# Tuning a nanobody against a PqqD family chaperone

The binder covers a stretch of beta strands and the adjoining helices on a PqqD family peptide modification chaperone from Clostridium sp. This surface mixes hydrophobic side chains with acidic ones. All structures and binding outcomes here are computed, not measured.

Target: MLNLESKVIVNKTIETMDIDNEKAMIDLDTGKYYTLNETATVIWDCINSNCSVGDVVEKLISIYEIDIDECIENVNLFLEELEGNGLLKIG

Starting nanobody: QVQLVESGGGLVQPGGSLRLSCAASGFTSRIEVMAWFRQAPGKEREGVSWLPLRIGGSTYVDSVKDRFTISRHNANNTVYLQMNMLKPEDTAIYYCAAEVRTGDALLQELEEYWGQGTQVTVSS

Backbone model:
């Protein structure tokens, strides 16, 4: 379980391409491709600028009308999914 | 039937040009990225160029920058690779690949499809 102060380290073998307000990602080690939808792209860009989980949550609630506890839960689930696919490391 | 069909390969002298095409058919889900890969004799398959099919910029491996151009024909699902200033080291089988989106998850793994390949030989 992540908290608001948790930091993440993005896997450096990931290449990205902008697709409108979304991203495509290539994991160069596995050869797998992914897309990030618009919301996930906001999260991804924030974690790549060295922000905390709390910073991500603040960004998201400034954009969307969402309950903060629900937002934290969804962010944590997404980050765990990224880690499970080897796209980042949670420190 | 999902298909990717490459064409346009052949034998060309150093410094010459070729234009590869890849026709995609039978796809019912959205193709997000079309790409060209190549495999030289005795080497691993490597990426050459990527084209997001929605608004976005094309990408190239450094060894082909300023010589190769990836593009698409808007009226059909055909992607091209214009190859200029060809060198012997560009000799390879060139494969078209399509990365297909089947869902709208926050993180959505794409399904990958490959063509059969087309031979490009750069030789005197």
């Amino acid at each position: 379980m992540l908290n608001l102060e948790s930091k993440v380290i993005v896997n450096k073998t990931i290449e990205t391409m902008d697709i409108d307000n979304e991203k495509a990602m290539i994991d160069l080690d596995t050869g797998k491709y992914y897309t990030l939808n618009e919301t996930a792209t906001v999260i991804w860009d924030c974690i790549n600028s060295n922000c905390s989980v709390g910073d991500v949550v603040e960004k998201l609630i400034s954009i969307y009308e969402i309950d903060i506890d629900e937002c934290i839960e969804n962010v944590n689930l997404f980050l765990e999914e990224l880690e499970g696919n080897g796209l980042l490391k949670i420190g | 039937q999902v298909q990717l069909v490459e064409s346009g390969g052949g034998l060309v002298q150093p410094g010459g040009s070729l234009r590869l095409s890849c026709a995609a058919s039978g796809f019912t889900s959205r193709i997000e990225v079309m790409a060209w890969f190549r495999q030289a004799p005795g080497k691993e398959r490597e990426g050459v160029s990527w084209l997001p099919l929605r608004i976005g910029g094309s990408t190239y491996v450094d060894s082909v920058k300023d010589r190769f151009t990836i593009s698409r024909h808007n009226a059909n699902n055909t992607v091209y690779l214009q190859m200029n200033m060809l060198k012997p080291e560009d000799t390879a089988i060139y494969y078209c690949a399509a990365e297909v989106r089947t869902g709208d998850a926050l993180l959505q793994e794409l399904e990958e499809y490959w063509g059969q390949g087309t031979q490009v030989t750069v030789s005197s």

Numbering is sequential along each chain, not an antibody scheme. Each round changes the parent, the best design so far. Changed residues are the binder's, and the residues they touch are the target's.

## Round 1

E99 touches target Y33, L107 nestles among Y34, L36, E81, L82 and L87, and L110 pairs backbones with Y33. What do the CDR3 changes E99V, L107P and L110I do?

Prediction: The variant comes out far behind, with no reliable placement. Proline may distort the loop, though no change is tested alone.

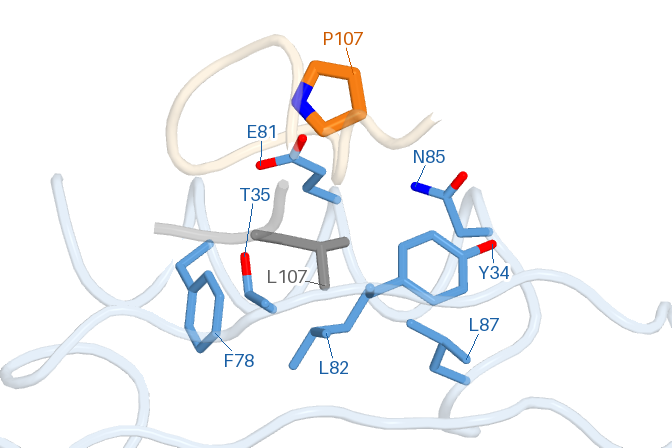
L107P is overlaid on the parent's pose near target Y34 and L82, with the old side chain gray, the new orange and target residues blue. Each close-up shows one of several predicted models, with close polar atoms joined by dashes; the text counts only contacts that most of the models share.

## Round 2

D104 grazes target N37. L106 bonds to N37's backbone and touches T39, A40 and F78, while Q108 pairs backbones with T35. How do D104Y, L106A and Q108Y fare?

Prediction: By the model, binding is far less likely. No dependable structure emerges to explain why.

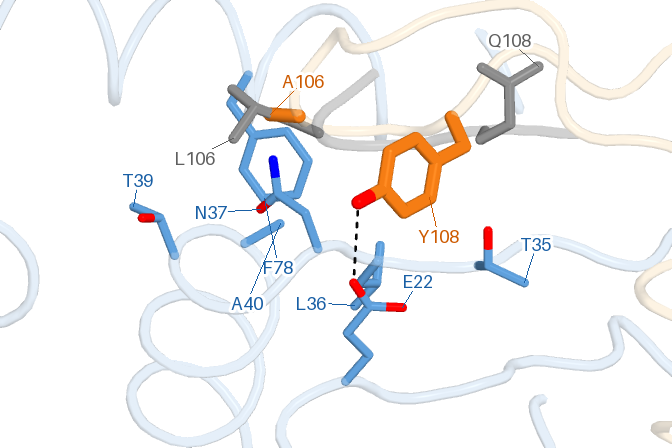
Q108Y and L106A near target T35, N37 and F78.

## Round 3

In CDR2, R54 touches target I19 and salt-bridges E22, and T59 brushes M17. E99 meets Y33, and Q108 bonds to T35. What follows from R54K, T59K, E99F and Q108E?

Prediction: The modelled interface improves, making this the parent. K54 keeps I19 but loses E22, while K59 salt-bridges E15 and rests on M17. F99 stays on Y33, and E108 adds packing against T35. A lysine beside acidic E15 plausibly helps, but its share is unknown.

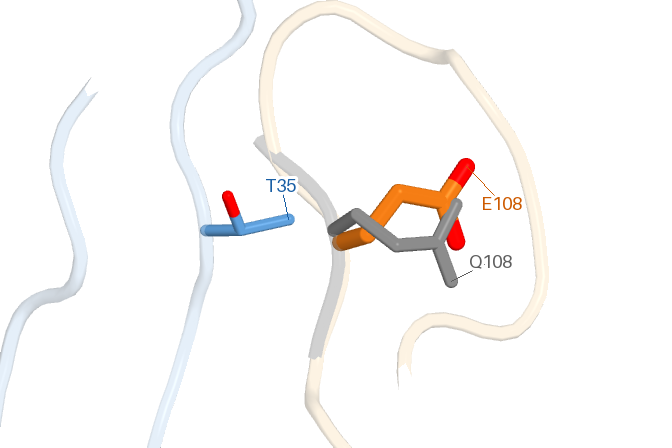
Q108E beside target T35.

## Round 4

I55, L106 and E108 bond to the backbone at target D20, N37 and T35, respectively, and R101 engages E22 and T35. What about I55E, R101H, L106E and E108A?

Prediction: The result is about level, so the parent stays. H101 loses steady contact and E55 sits near like-charged D20, yet all three backbone bonds survive, which may explain the tolerance.

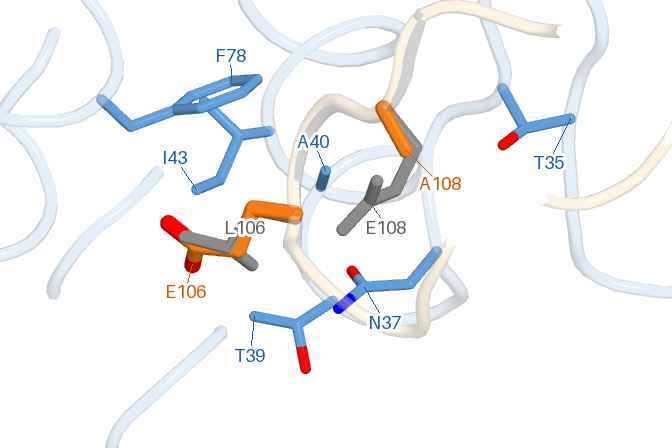
L106E and E108A near target T35, N37 and F78.

## Round 5

K59 salt-bridges target E15, D104 bonds to N37, and E109 lies against K32 and Y34. Where do K59N, D104N and E109Y lead?

Prediction: The design falls far behind, and its position is uncertain. Removing three charges may upset the electrostatic match.

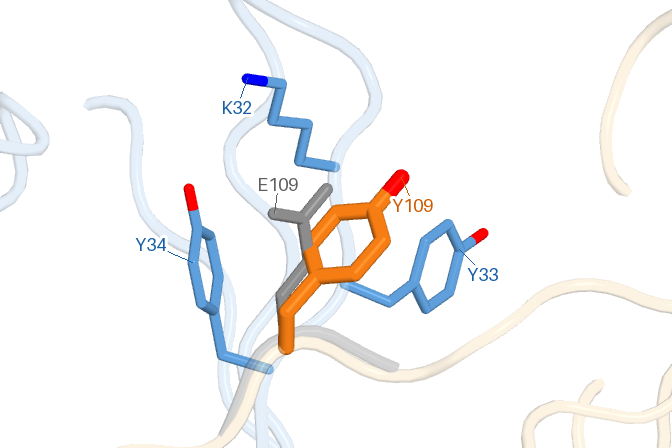
E109Y beside target K32, Y33 and Y34.

## Round 6

V33 in CDR1 touches target M17, D104 bonds to N37, and L106 covers T39, A40 and F78. What happens with V33A, D104Y and L106A?

Prediction: This design comes out ahead and becomes the parent. A33 meets target Y33, Y104 has no steady partner, and A106 keeps only its backbone bond. Binder framework residue F37 gains I26, L28 and G31, and binder E32 no longer sits near like-charged E22. Smaller side chains may let the nanobody settle differently.

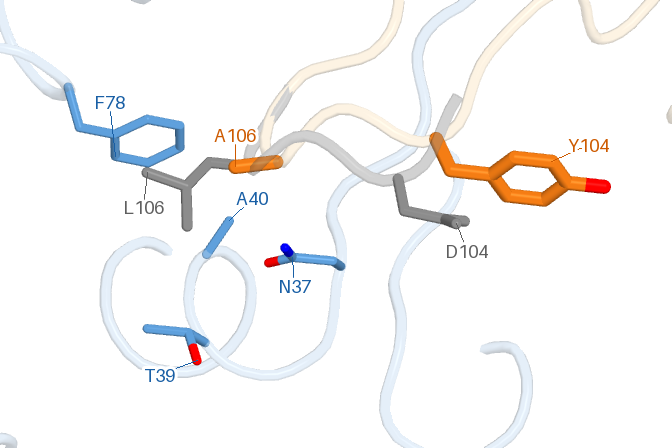
L106A and D104Y near target N37, A40 and F78.

## Round 7

G57 skims target M17, E112 skims G31 and K32, and L107 fills the pocket between Y34 and L82. Do G57A, L107I and E112D matter?

Prediction: Binding is about as likely, by the model, and the parent is kept. I107 retains L36, E81 and L82, trading its other contacts for F78, while A57 and D112 stay peripheral. The pocket seems to accept either aliphatic shape.

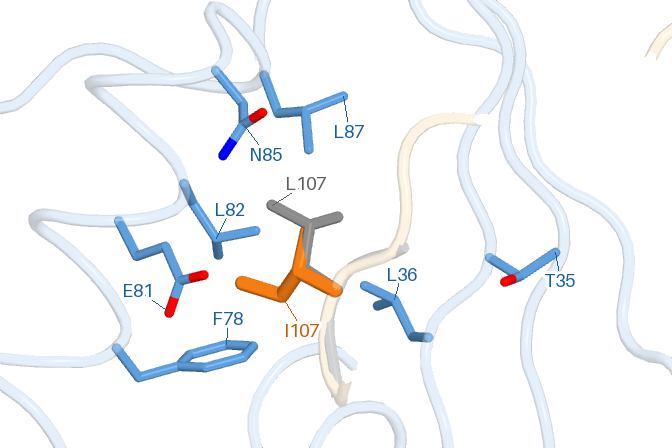
L107I among target L36, F78, E81 and L82.

## Round 8

A33 touches target Y33, F99 touches I26 and Y33, and E108 pairs backbones with T35. How do A33V, F99H and E108T compare?

Prediction: The modelled interface deteriorates sharply. V33 returns to M17, H99 keeps only Y33, and T108 holds the backbone bond. Binder F37 loses I26, L28 and G31, suggesting that valine undoes the earlier settling.

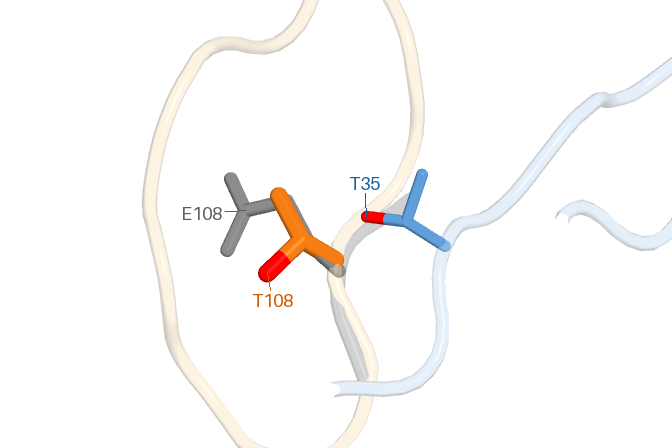
E108T beside target T35.

## Round 9

P52 rests on target M17, while A106, E108 and L110 pair backbones with N37, T35 and Y33. What do P52R, A106L, E108P and L110M bring?

Prediction: They leave the design far behind, without a trustworthy pose. Proline lacks the amide hydrogen used in strand pairing, and arginine may crowd M17.

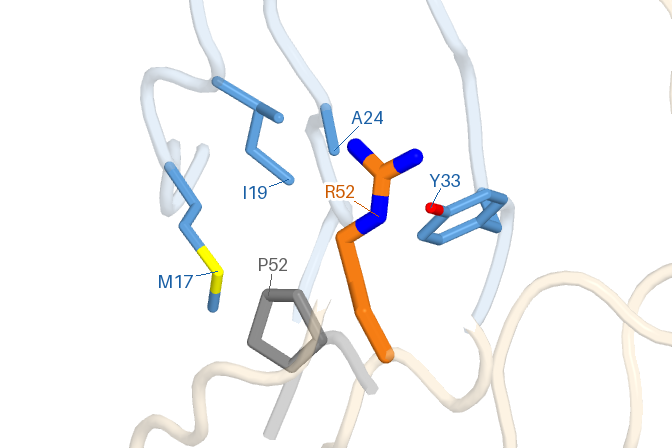
P52R near target M17, I19 and Y33.

## Round 10

P52 contacts target M17, F99 contacts I26 and Y33, and E108 bonds to T35. What is the effect of P52V, F99H and E108Y?

Prediction: The variant is more likely to bind, by the model, and becomes the parent. V52 reaches both M17 and Y33, H99 stays on Y33, and Y108 keeps the backbone bond. Binder W50 gains L28 and G31 as binder F37 loses I26 and L28. Valine may fit this hydrophobic face better. Context evidently matters, since H99 was in round 8's losing variant, and Y104, A106 and Y108 in round 2's.

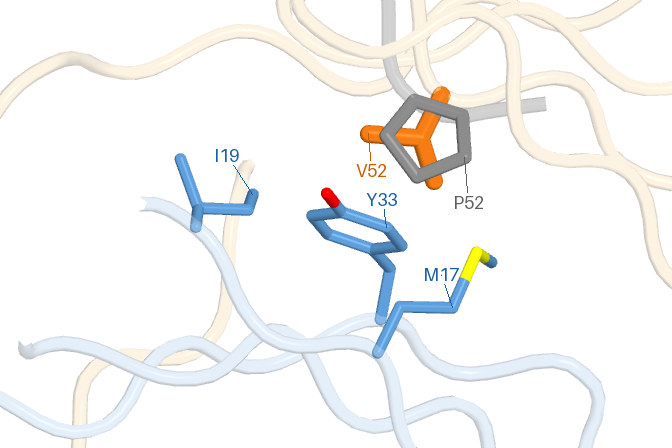
P52V near target M17, I19 and Y33.

## Round 11

K54 touches target I19 and salt-bridges D20, A105 grazes N37, and A106 meets N37 and F78. How does the design respond to K54I, A105E and A106V?

Prediction: It drops far behind and cannot be placed reliably. Losing a salt bridge while adding negative charge probably suits this acidic target poorly.

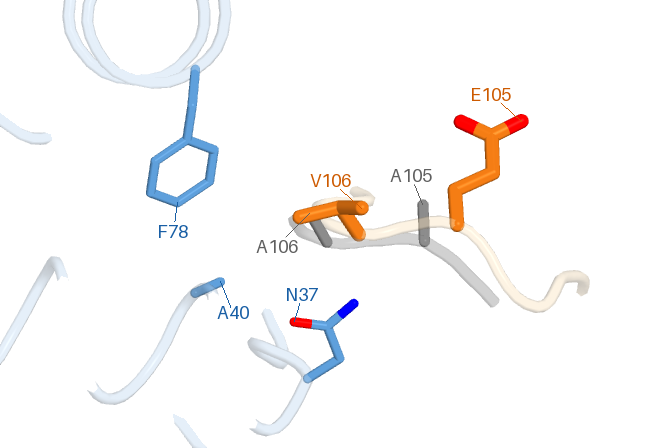
A106V and A105E near target N37, A40 and F78.

## Round 12

Y104 hydrogen-bonds to target E22, A106 meets N37 and F78, and L110 pairs with and leans on Y33. What comes of Y104H, A106V and L110R?

Prediction: The modelled interface deteriorates greatly. H104 has no stable contact, V106 loses F78, and R110 gives up Y33 and sits near positive K32. Repulsion and broken strand pairing are plausible causes.

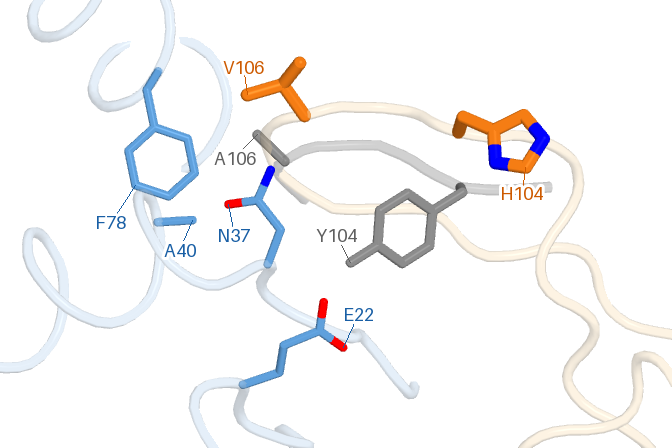
A106V and Y104H near target E22, N37 and F78.

## Round 13

A33 and L110 touch target Y33, G57 brushes M17, and L107 occupies the pocket by L82. What do A33W, G57I, L107M and L110N yield?

Prediction: Binding becomes much less likely in the model, which finds no convincing arrangement. Tryptophan may be too bulky, and asparagine too polar, against target Y33.

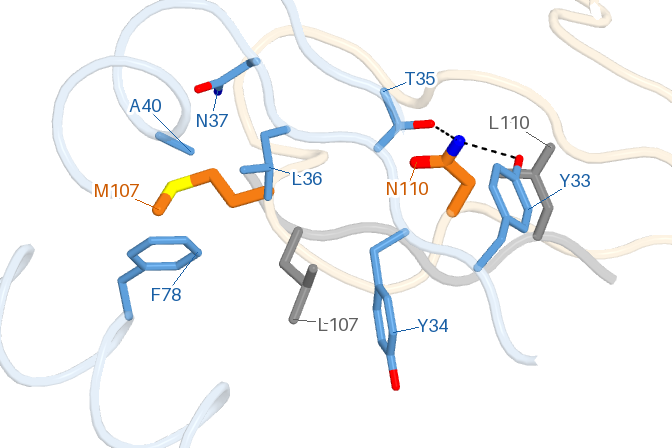
L107M and L110N near target Y33, Y34 and L36.

## Round 14

I55 covers target M17 and I19, G57 skims M17, and R101 and Y104 hydrogen-bond to T35 and E22, respectively. How do I55F, G57F, R101P and Y104L perform?

Prediction: They come out far behind, with the pose unresolved. Losing two polar side chains or crowding CDR2 could be responsible.

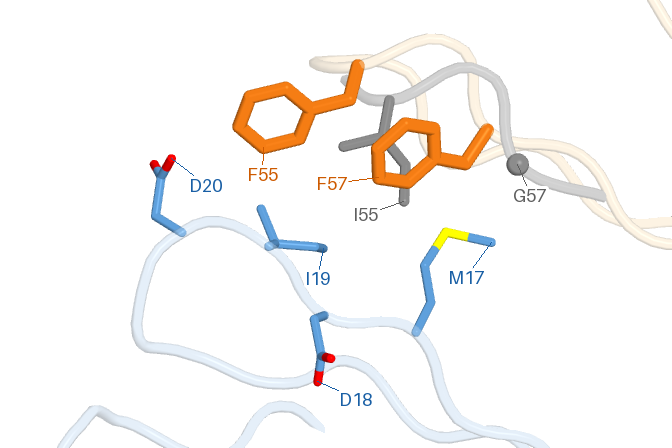
I55F and G57F near target M17, I19 and D20.

## Round 15

K54 salt-bridges target D20, Y104 bonds to E22, and A106 touches N37 and F78. What results from K54M, Y104F and A106G?

Prediction: The model rates binding far less likely and offers no firm placement. The changes remove a charge, a hydroxyl and a methyl group, any of which may support those contacts.

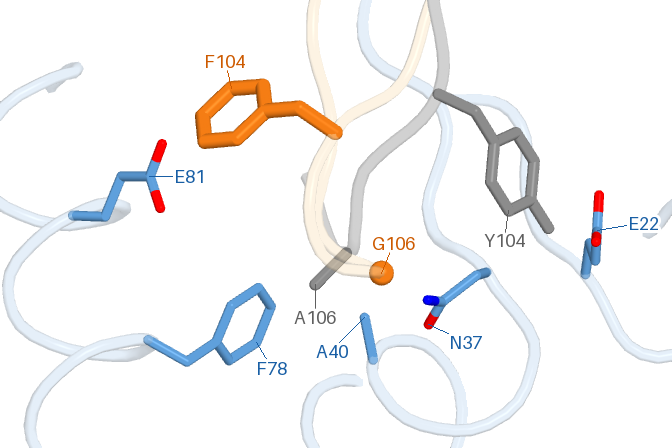
A106G and Y104F near target E22, N37 and F78.

## Round 16

A33 rests on target Y33, A106 on F78, and L107 in the pocket by L82. Where do A33S, A106V and L107F leave the design?

Prediction: It lands far behind. S33 keeps Y33 and F107 adds M25 and N85, but V106 loses F78. Binder W50 loses L28 and G31, and binder V52 loses Y33. Extra bulk in CDR3 may shift the whole nanobody.

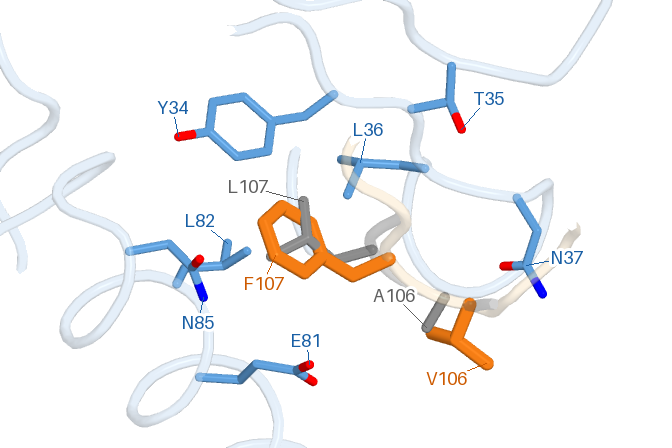
L107F and A106V near target Y34, N37 and L82.

## What this target wants

The best design comes from round 10, carries the changes of rounds 3 and 6 except where replaced, and is far ahead of the start in the prediction.

Final nanobody: QVQLVESGGGLVQPGGSLRLSCAASGFTSRIEAMAWFRQAPGKEREGVSWLVLKIGGSKYVDSVKDRFTISRHNANNTVYLQMNMLKPEDTAIYYCAAHVRTGYAALYELEEYWGQGTQVTVSS

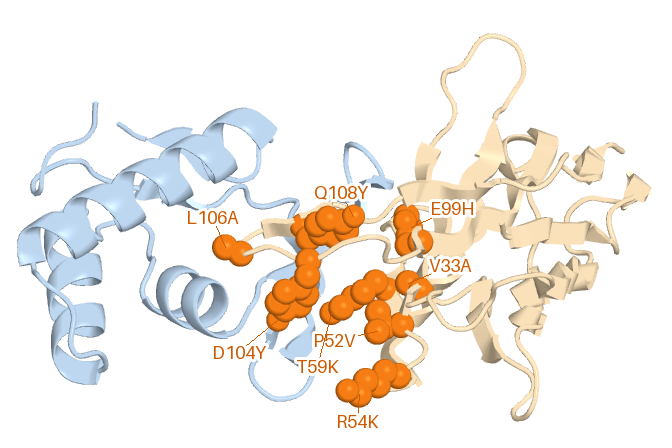
The final complex, with the target pale blue, the binder pale orange and side chains that differ from the start as orange spheres.

The predictions favor a CDR3 whose positions 106, 108 and 110 pair backbones with target N37, T35 and Y33. They favor leucine or isoleucine in the pocket at binder 107 and leucine at 110, while 108 accepts varied side chains. On the target's hydrophobic face around M17, I26 and Y33, they prefer a small binder A33 alongside W50 and V52. At the acidic rim, binder K54, K59 and Y104 offer positive charges or a hydroxyl to target D20, E15 and E22.

The predictions disfavor designs with proline at binder 107 or 108, valine at 106, arginine at 110, bulk at 33, or uncharged replacements for those lysines. Because changes always come in groups, each preference remains an inference.